The site considered here, on an archaeal PhoU domain-containing protein, poses a problem of mixed chemistry. Its helices present aromatic and small nonpolar side chains among charges of both signs, while a neighbouring loop offers aliphatic side chains and exposed backbone. A binder must cover the nonpolar patches without stranding the polar groups between them.

Target sequence: MKSSETEIVLIADEKELKRHISKISKEMPHLNGILRDIEKVVTFSCSIAYDLEKRMREMDEKDEDSALCTRLKLARTLAYNSATSAAAIISLLAEYIKDKSAKVDGDYY

Starting nanobody sequence: QVQLQESGGGLVQAGGSLRLSCAASGSTSSAAAVTWYRQAPGKQREWVATMFMLDKKDYASSVEGRFTLSRDNAKNTVYLQMNSLKPEDTAVYYCNLRKGNNEYWGQGTQVTVSS

This is the structural model for those sequences.
């Protein structure tokens, strides 16, 4: 029953990612090193998946090694899963900041 | 489960424009890519364009420069802006969403370009 946590990754573009990180960085400056590392994981993992997707399309158009294509599909999926997992960290921190700003009494849980 | 709903198709004269929408509902967090395909009668389904996380975009050579992908985060919707439409763009357009190991498909929207 924790559907809100599974739906907290809403990173649509690079500007939105940077905007969320900037907001967290202002509220929690001691996390800047971690935030920078998380941003790198998201961007590098997306880039890997993007490059794999283009490479696989080129293979499909010519001659394909089906065993290699299958492995590249798995690698692409793993790269995107890494990116979405790292982006979820940003969403958790953003939700905490939103909850902190809205709180009057303390605990929500 | 994810549900996809395409919209925005219709009849348009050559040279005209249409904007297709692919609206996603359900558990869409972790979605990695949204892809547009099209299928004309009697033809194989053709890849058109893919929107990835962080606005990475890729287009088929037949549509590059004429079609543009965009995203509205608040609505969980990906758009395909189709400009300078040609009769050969006539097809049913489908959106596909990849999340984890799963793919989800919409029902399609008809685009007809008259000469």
């Amino acid at each position: 029953m924790k559907s809100s946590e599974t739906e907290i990754v809403l990173i649509a573009d690079e500007k939105e990612l940077k905007r969320h990180i900037s907001k967290i960085s202002k509220e929690m400056p001691h996390l800047n090193g971690i935030l920078r590392d998380i941003e790198k994981v998201v961007t590098f993992s997306c880039s890997i998946a993007y490059d794999l997707e283009k490479r696989m399309r080129e293979m499909d158009e010519k001659d394909e090694d089906s065993a290699l294509c299958t492995r590249l599909k798995l690698a692409r999926t793993l790269a995107y899963n890494s990116a979405t997992s790292a982006a979820a960290i940003i969403s958790l921190l953003a939700e905490y900041i939103k909850d902190k700003s809205a709180k009057v009494d303390g605990d929500y849980y | 489960q994810v549900q996809l709903q395409e919209s925005g198709g219709g009849l348009v004269q050559a040279g005209g424009s249409l904007r297709l929408s692919c609206a996603a509902s359900g558990s869409t967090s972790s979605a990695a890519a949204v892809t547009w395909y099209r299928q004309a009668p009697g033809k194989q389904r053709e890849w058109v364009a893919t929107m990835f996380m962080l606005d990475k975009k890729d287009y088929a050579s037949s549509v590059e420069g004429r079609f543009t992908l965009s995203r509205d985060n608040a609505k969980n919707t990906v758009y395909l802006q189709m400009n300078s439409l040609k009769p050969e763009d006539t097809a049913v357009y489908y959106c596909n969403l990849r999340k984890g190991n799963n793919e989800y498909w919409g029902q399609g929207t008809q685009v007809t370009v008259s000469s």

All structures and binding outcomes below come from computation, not from experiment. Residues are numbered sequentially along each chain, not by an antibody scheme. Each variant is built on, and compared with, the working design, the best obtained up to that point. Replaced residues always belong to the binder.

The first variant combines Leu54 to Glu in CDR2 with Asn101 to Ser in CDR3. Leu54 rests against target Leu17, Val42 and Cys46, while Asn101 only grazes target Thr77. With this pair, the binder ends up binding worse in the prediction. No reliable pose emerges. Placing a carboxylate in a nonpolar patch is a plausible cause, although the two replacements cannot be separated.

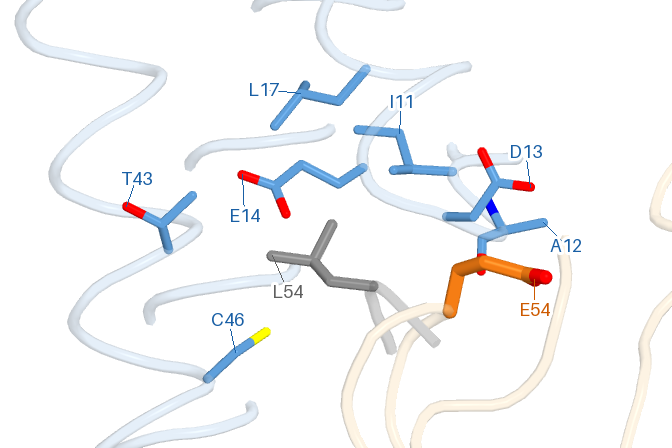
Leu54 to Glu, overlaid on the earlier pose near target Asp13, Glu14, Leu17 and Cys46, with the old side chain gray, the new one orange and target residues blue. Only one of the repeated predictions is pictured each time, with dashes for its possible hydrogen bonds; the text goes by what most predictions agree on, which may be fewer bonds.

Phe52 to Met alters a CDR2 residue lying against target Tyr50, Glu53 and Tyr80. Predicted affinity for this variant stays about the same. Methionine keeps the contacts with both tyrosines but loses Glu53, while binder Leu54 reaches target Glu14 and binder Asp58 reaches target Tyr50. A flexible nonpolar chain apparently serves about as well as a ring here. The working design keeps Phe52.

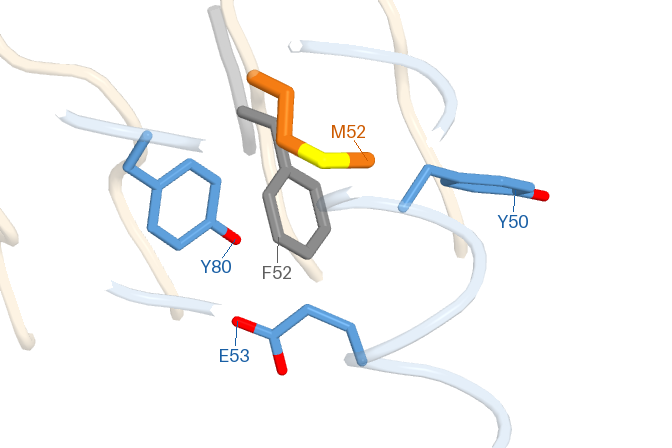
Phe52 to Met, with target Tyr50, Glu53 and Tyr80.

Thr28 to Ser and Ser29 to Val in CDR1 accompany Met53 to Gly in CDR2. Thr28 has no persistent contact, Ser29 brushes target Glu7 and Ile8, and Met53 lies on target Cys46, Ala83 and Thr84. The computed verdict is that binding worsens. The complex cannot be placed with confidence. Glycine removes the most engaged of these side chains and loosens the backbone, making it the likeliest, though unproven, cause.

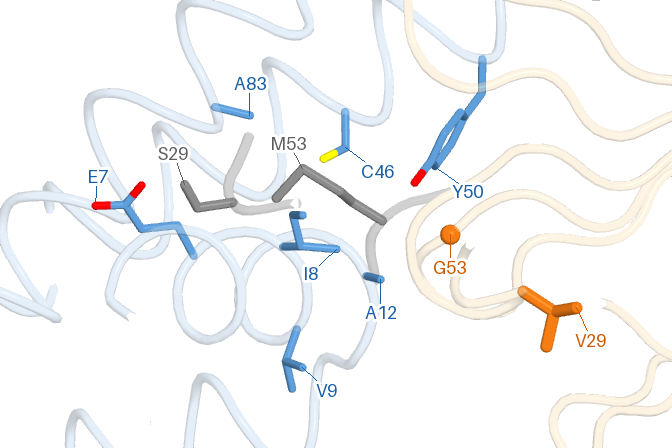
Met53 to Gly and Ser29 to Val, with target Glu7, Ile8, Cys46 and Ala83.

Ala31 to Gln in CDR1 is paired with Phe52 to Met. Ala31 only just reaches target Thr84, and Phe52 contacts target Tyr50, Glu53 and Tyr80. In terms of predicted binding, this variant is improved. Gln31 lies against Thr84 and hydrogen-bonds through its backbone to Tyr80, while Met52 adds target Ala49 to the old partners. The pose shifts, bringing binder Thr28 onto target Leu10 but breaking the hydrogen bond from binder Arg71 to the target Ile11 backbone. Since Met52 alone makes little difference, the longer residue at 31 probably supplies the gain, perhaps in concert with it. Both enter the working design.

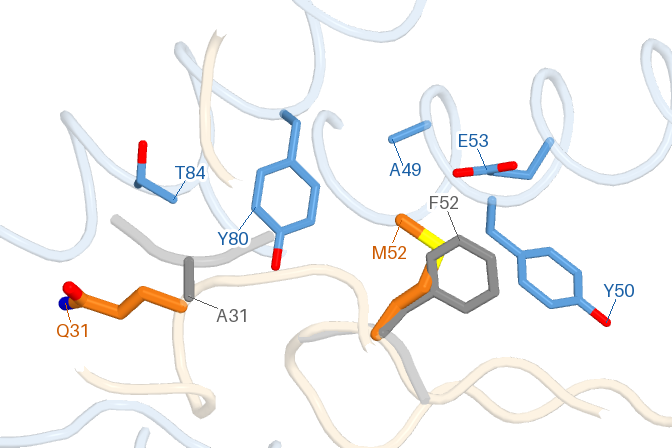
Phe52 to Met and Ala31 to Gln, with target Ala49, Tyr50, Glu53, Tyr80 and Thr84.

Asp55 to Lys, Arg98 to His and Asn101 to Ser are made together. Asp55, in CDR2, sits against the like-charged target Asp13. Arg98, in CDR3, forms a salt bridge with target Glu53 and leans on target Arg76 despite their shared charge, and Asn101 grazes target Thr77. The computed call is far worse. No dependable pose remains. Lysine might be expected to suit Asp13, but any benefit is hidden, possibly because histidine is too short and too weakly charged to stand in for arginine.

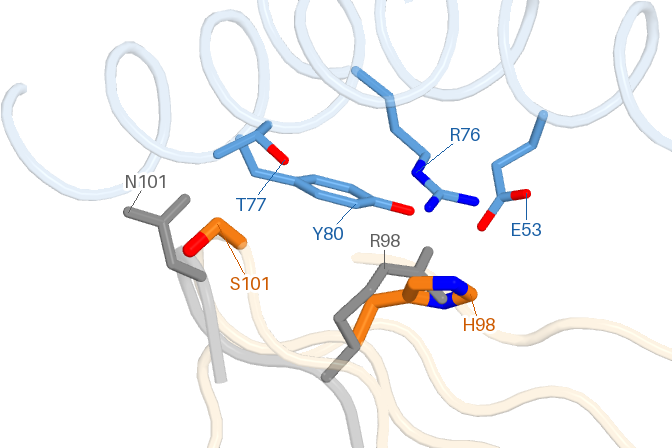
Arg98 to His and Asn101 to Ser, with target Glu53, Arg76, Thr77 and Tyr80.

Ser30 to Pro in CDR1 is combined with Arg98 to Leu and Gly100 to Ala in CDR3. Ser30 contacts target Ala12, Arg98 engages target Glu53 and Arg76, and Gly100 lightly touches target Thr77 and Asn81. These replacements severely compromise predicted affinity. The binder has no well-defined placement. Leucine cannot form the salt bridge, and the other two replacements restrict the loop backbones, so any of them could contribute.

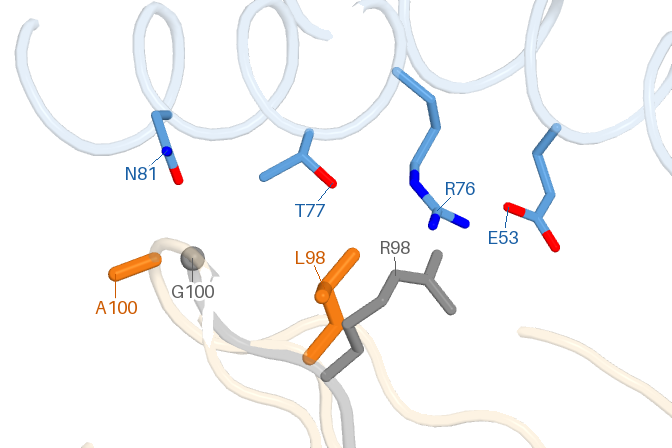
Arg98 to Leu and Gly100 to Ala, with target Glu53, Arg76, Thr77 and Asn81.

Ala33 to Tyr comes with Arg98 to Gly. The backbone of Ala33, in CDR1, hydrogen-bonds to target Tyr80, and Arg98 again starts against target Glu53 and Arg76. The binder ends up with far weaker predicted binding. No trustworthy pose is found. A large ring at 33 may crowd Tyr80, while glycine gives up all the side-chain contacts at 98.

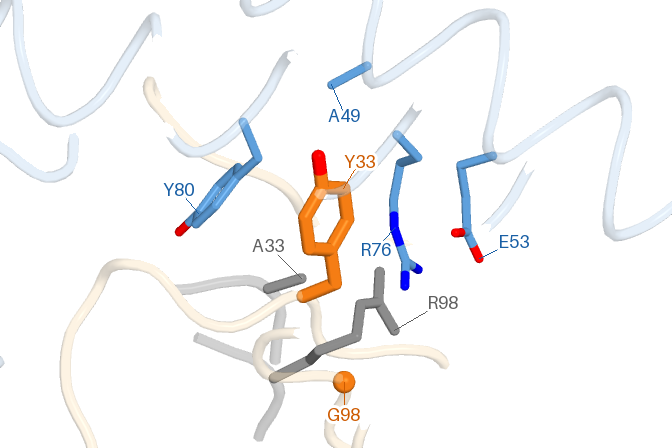
Ala33 to Tyr and Arg98 to Gly, with target Ala49, Glu53, Arg76 and Tyr80.

Thr50 to Asp in CDR2 joins Arg98 to Asp and Asn101 to Tyr. Thr50 and Asn101 make marginal contact with target Arg57 and Thr77, respectively, and Arg98 pairs with target Glu53 beside Arg76. Predicted affinity goes down. Asp98 forms a salt bridge with Arg76, Asp50 forms one with Arg57 but sits near the like-charged Glu53, and Tyr101 meets target Leu74. The pose shifts, and binder Gln31 loses its hydrogen bond to target Tyr80. The new ion pairs seem not to repay the lost contacts and the less favorable charge around Glu53.

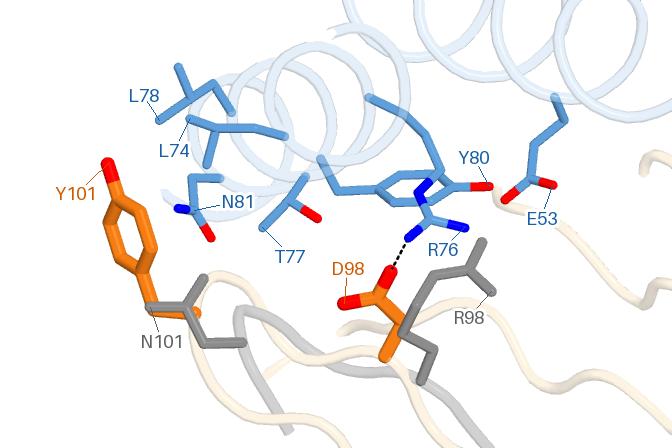
Arg98 to Asp and Asn101 to Tyr, with target Glu53, Leu74, Arg76 and Thr77.

Lys56 to Arg changes a CDR2 residue lying along target Cys46, Ser47 and Tyr50. The computed verdict on binding is an improvement. Arg56 stays against Cys46 and Tyr50, hydrogen-bonds to Ser47 and forms a salt bridge with target Glu14. Binder Asn73 gains contact with target Leu10 as binder Thr28 loses it. The charge is unchanged, so the benefit probably reflects the reach and multiple hydrogen-bond donors of the guanidinium group. Arg56 is carried forward.

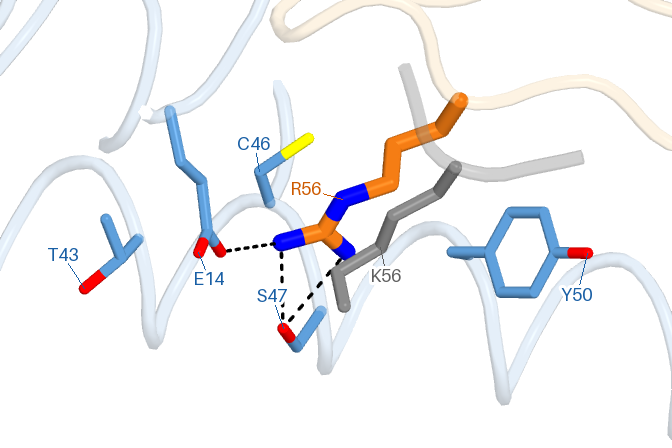
Lys56 to Arg, with target Glu14, Cys46, Ser47 and Tyr50.

Asp58 to Tyr replaces a residue at the end of CDR2 that contacts target Tyr50 and Lys54 and forms a salt bridge with target Arg57. For predicted binding, the variant is severely impaired. It yields no credible pose. The ion pair is necessarily lost, and the ring may be too bulky for the space against the helix.

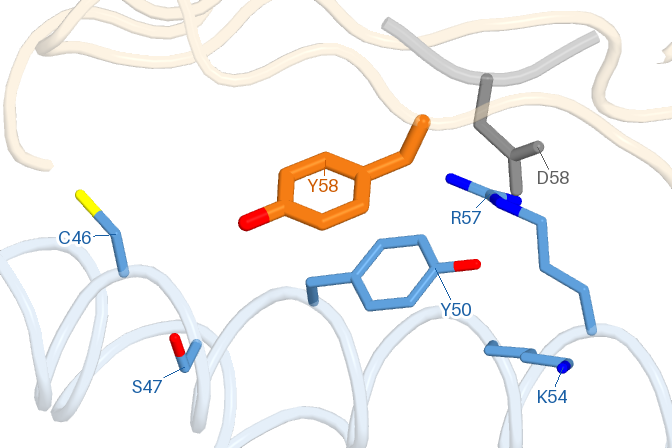
Asp58 to Tyr, with target Tyr50, Lys54 and Arg57.

Ser30 to Gly, Asp58 to Ile and Asn101 to Val are introduced together. Ser30 now contacts target Leu10, Asp58 engages target Tyr50, Lys54 and Arg57, and Asn101 hydrogen-bonds to target Asn81. The computed call is better. Ile58 lies on Tyr50, Glu53 and Lys54, whereas Gly30 only skims the target loop and Val101 skims Asn81. Binder Thr50 gains a hydrogen bond to target Glu53 and binder Met52 reaches target Arg76, although binder Leu54 leaves target Val42. The salt bridge at 58 is evidently dispensable here, which points to shape as the difficulty with tyrosine. Compact nonpolar packing may explain the gain, but no replacement is isolated. All three join the working design.

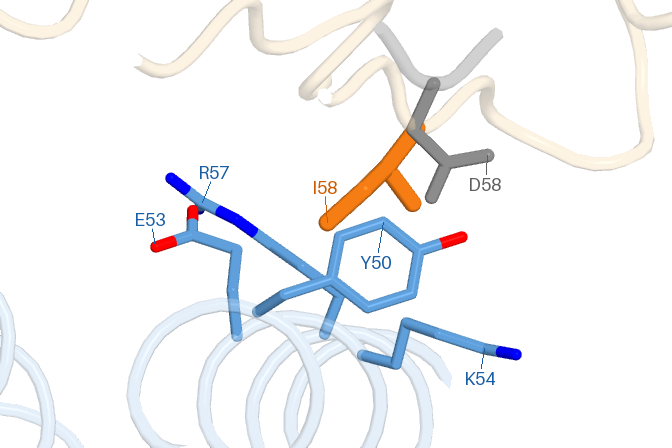
Asp58 to Ile, with target Tyr50, Glu53, Lys54 and Arg57.

Gln31 to Phe and Leu54 to Thr accompany Glu103 to Pro in CDR3. Gln31 contacts target Thr84 and hydrogen-bonds with target Tyr80 and the Val9 backbone. Leu54 lies on target Asp13, Glu14 and Cys46, and Glu103 has no lasting contact. This combination greatly reduces predicted affinity. No pose is well supported. Losing the amide at 31, shortening the side chain at 54 or constraining CDR3 could each be responsible.

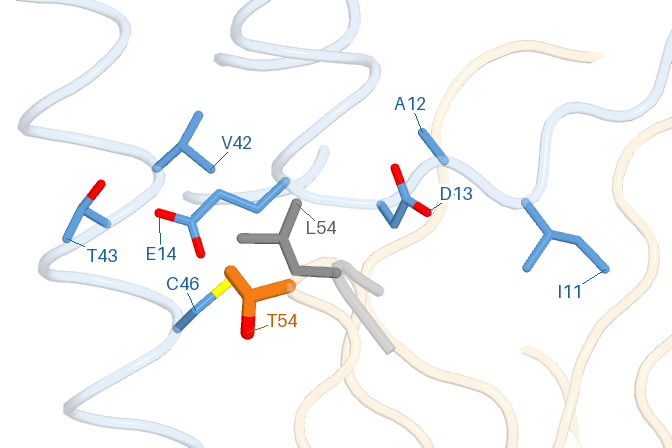
Leu54 to Thr, with target Asp13, Glu14, Val42 and Cys46.

Thr28 to His is paired with Ile58 to Tyr. Thr28 brushes target Ile8, and Ile58 rests on target Tyr50, Glu53 and Lys54. With these, the modelled binder ends up binding far worse. Its placement is again uncertain. Tyrosine at 58 has the same effect when introduced alone, so its bulk is the likelier cause.

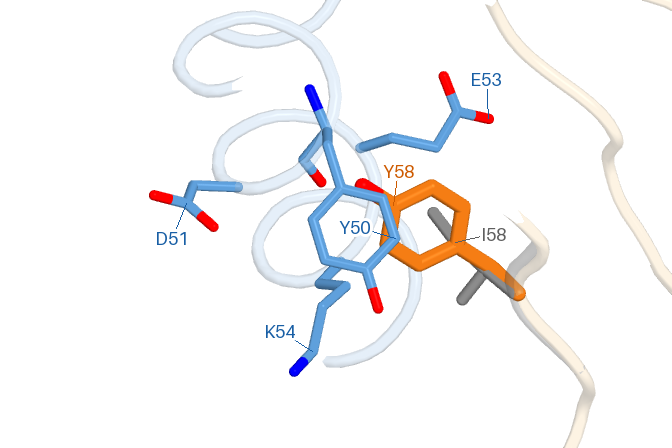
Ile58 to Tyr, overlaid on the earlier pose with target Tyr50, Asp51, Glu53 and Lys54.

Thr28 to His is next combined with Lys57 to Ile in CDR2 and Val101 to Asn. The old residues touch target Ile8, Tyr50 and Asn81, respectively, all lightly. Predicted affinity goes up. His28 lies against Ile8, and their backbones hydrogen-bond. Asn101 recovers its hydrogen bond to Asn81, while Ile57 remains peripheral. Binder Arg71 gains contact with target Ile11, and binder Thr50 loses its bond to target Glu53. Better anchoring of both CDR1 and CDR3 may account for the gain, though the contributions are not separable. All three are retained.

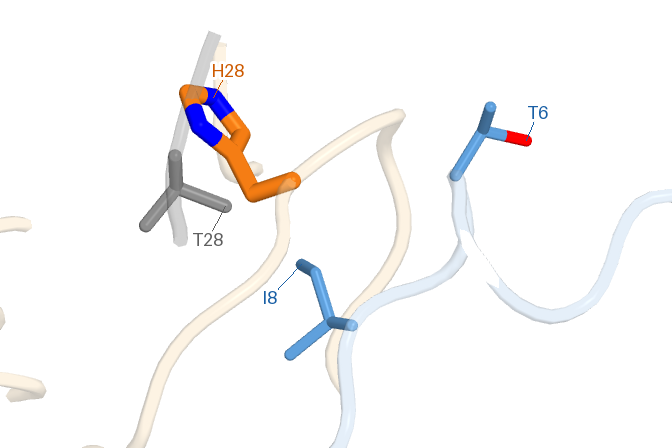
Thr28 to His, with target Thr6 and Ile8.

Ser29 to Phe, Gln31 to Phe and Ile57 to Lys are made together. Ser29 and Ile57 graze target Glu7 and Tyr50, respectively, while Gln31 contacts target Thr84 and hydrogen-bonds to the target Ala12 backbone. The computed verdict is weaker binding. Phe31 spreads over target Val9, Thr84, Ala87 and Ala88 and makes a backbone hydrogen bond to Tyr80, but Phe29 finds no stable partner and Lys57 stays marginal. Binder Ala32 loses its bond to Tyr80, and binder Val34 and Arg71 lose their packing and hydrogen bond, respectively, with target Ile11. Added nonpolar contact seems not to compensate for a looser hold on the target loop.

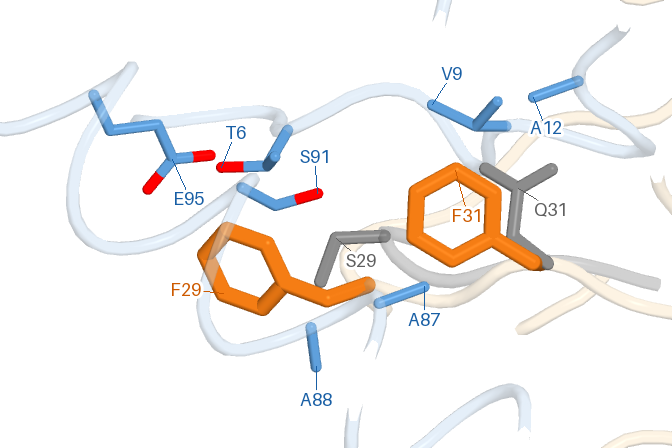
Gln31 to Phe and Ser29 to Phe, with target Val9, Ala12, Ala87 and Ala88.

Arg98 to Tyr replaces a residue that, in the current pose, leans on the like-charged target Arg76. Predicted binding is impaired. Tyr98 contacts Arg76 and target Tyr80, and binder Thr50 and Gln31 regain hydrogen bonds to target Glu53 and Tyr80, respectively. However, Gln31 loses its bond to the target Ala12 backbone, and binder Ala32 loses its bonds to target Leu10 and Tyr80. The contacts at 98 do not themselves explain the decline, which may arise indirectly from a disturbed CDR1.

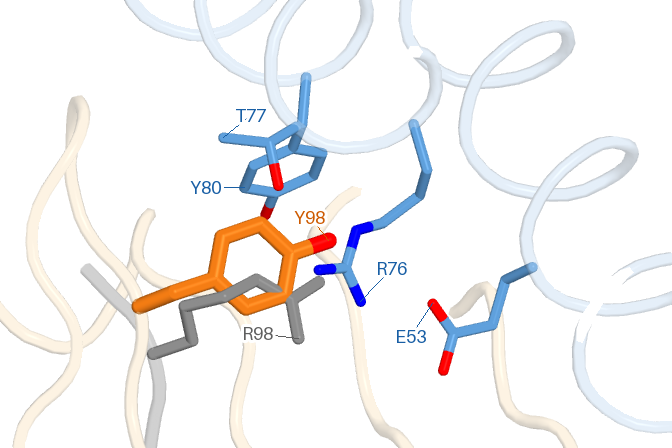
Arg98 to Tyr, with target Glu53, Arg76, Thr77 and Tyr80.

The best design overall carries Thr28 to His, Ser30 to Gly, Ala31 to Gln, Phe52 to Met, Lys56 to Arg, Lys57 to Ile and Asp58 to Ile, with Asn101 restored. It is predicted to bind far better than the starting nanobody, and its interface is modelled with confidence.

Final nanobody sequence: QVQLQESGGGLVQAGGSLRLSCAASGSHSGQAAVTWYRQAPGKQREWVATMMMLDRIIYASSVEGRFTLSRDNAKNTVYLQMNSLKPEDTAVYYCNLRKGNNEYWGQGTQVTVSS

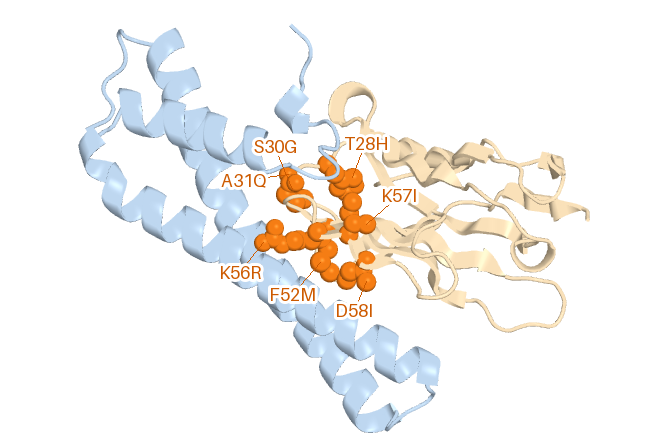
The whole final complex, with the target pale blue, the binder pale orange and side chains that differ from the start shown as orange spheres.

The predictions favor a binder that holds the target loop by its backbone while covering the helices around target Tyr50 and Tyr80. Binder His28, Gln31, Ala32 and Leu54, with framework Arg71, Asn73 and Asn76, hydrogen-bond to the backbone between target Ile8 and Ala12. On the helices, the favored binder side chains are nonpolar at 52, 53 and 54, arginine at 56 to reach target Ser47, compact and aliphatic at 58, and an amide at 101 facing target Asn81. Arg98 is best kept despite its like-charged neighbour, since every variant lacking it is predicted to bind worse. The clearest replacements to avoid are tyrosine at 58 or 98. Phenylalanine at 31, tyrosine at 33, glycine at 53 and polar residues at 54 also look unfavorable, though only on evidence from combinations. Extra salt bridges or nonpolar contacts appear to be a poor trade when they cost the hydrogen bonds that hold CDR1 in place.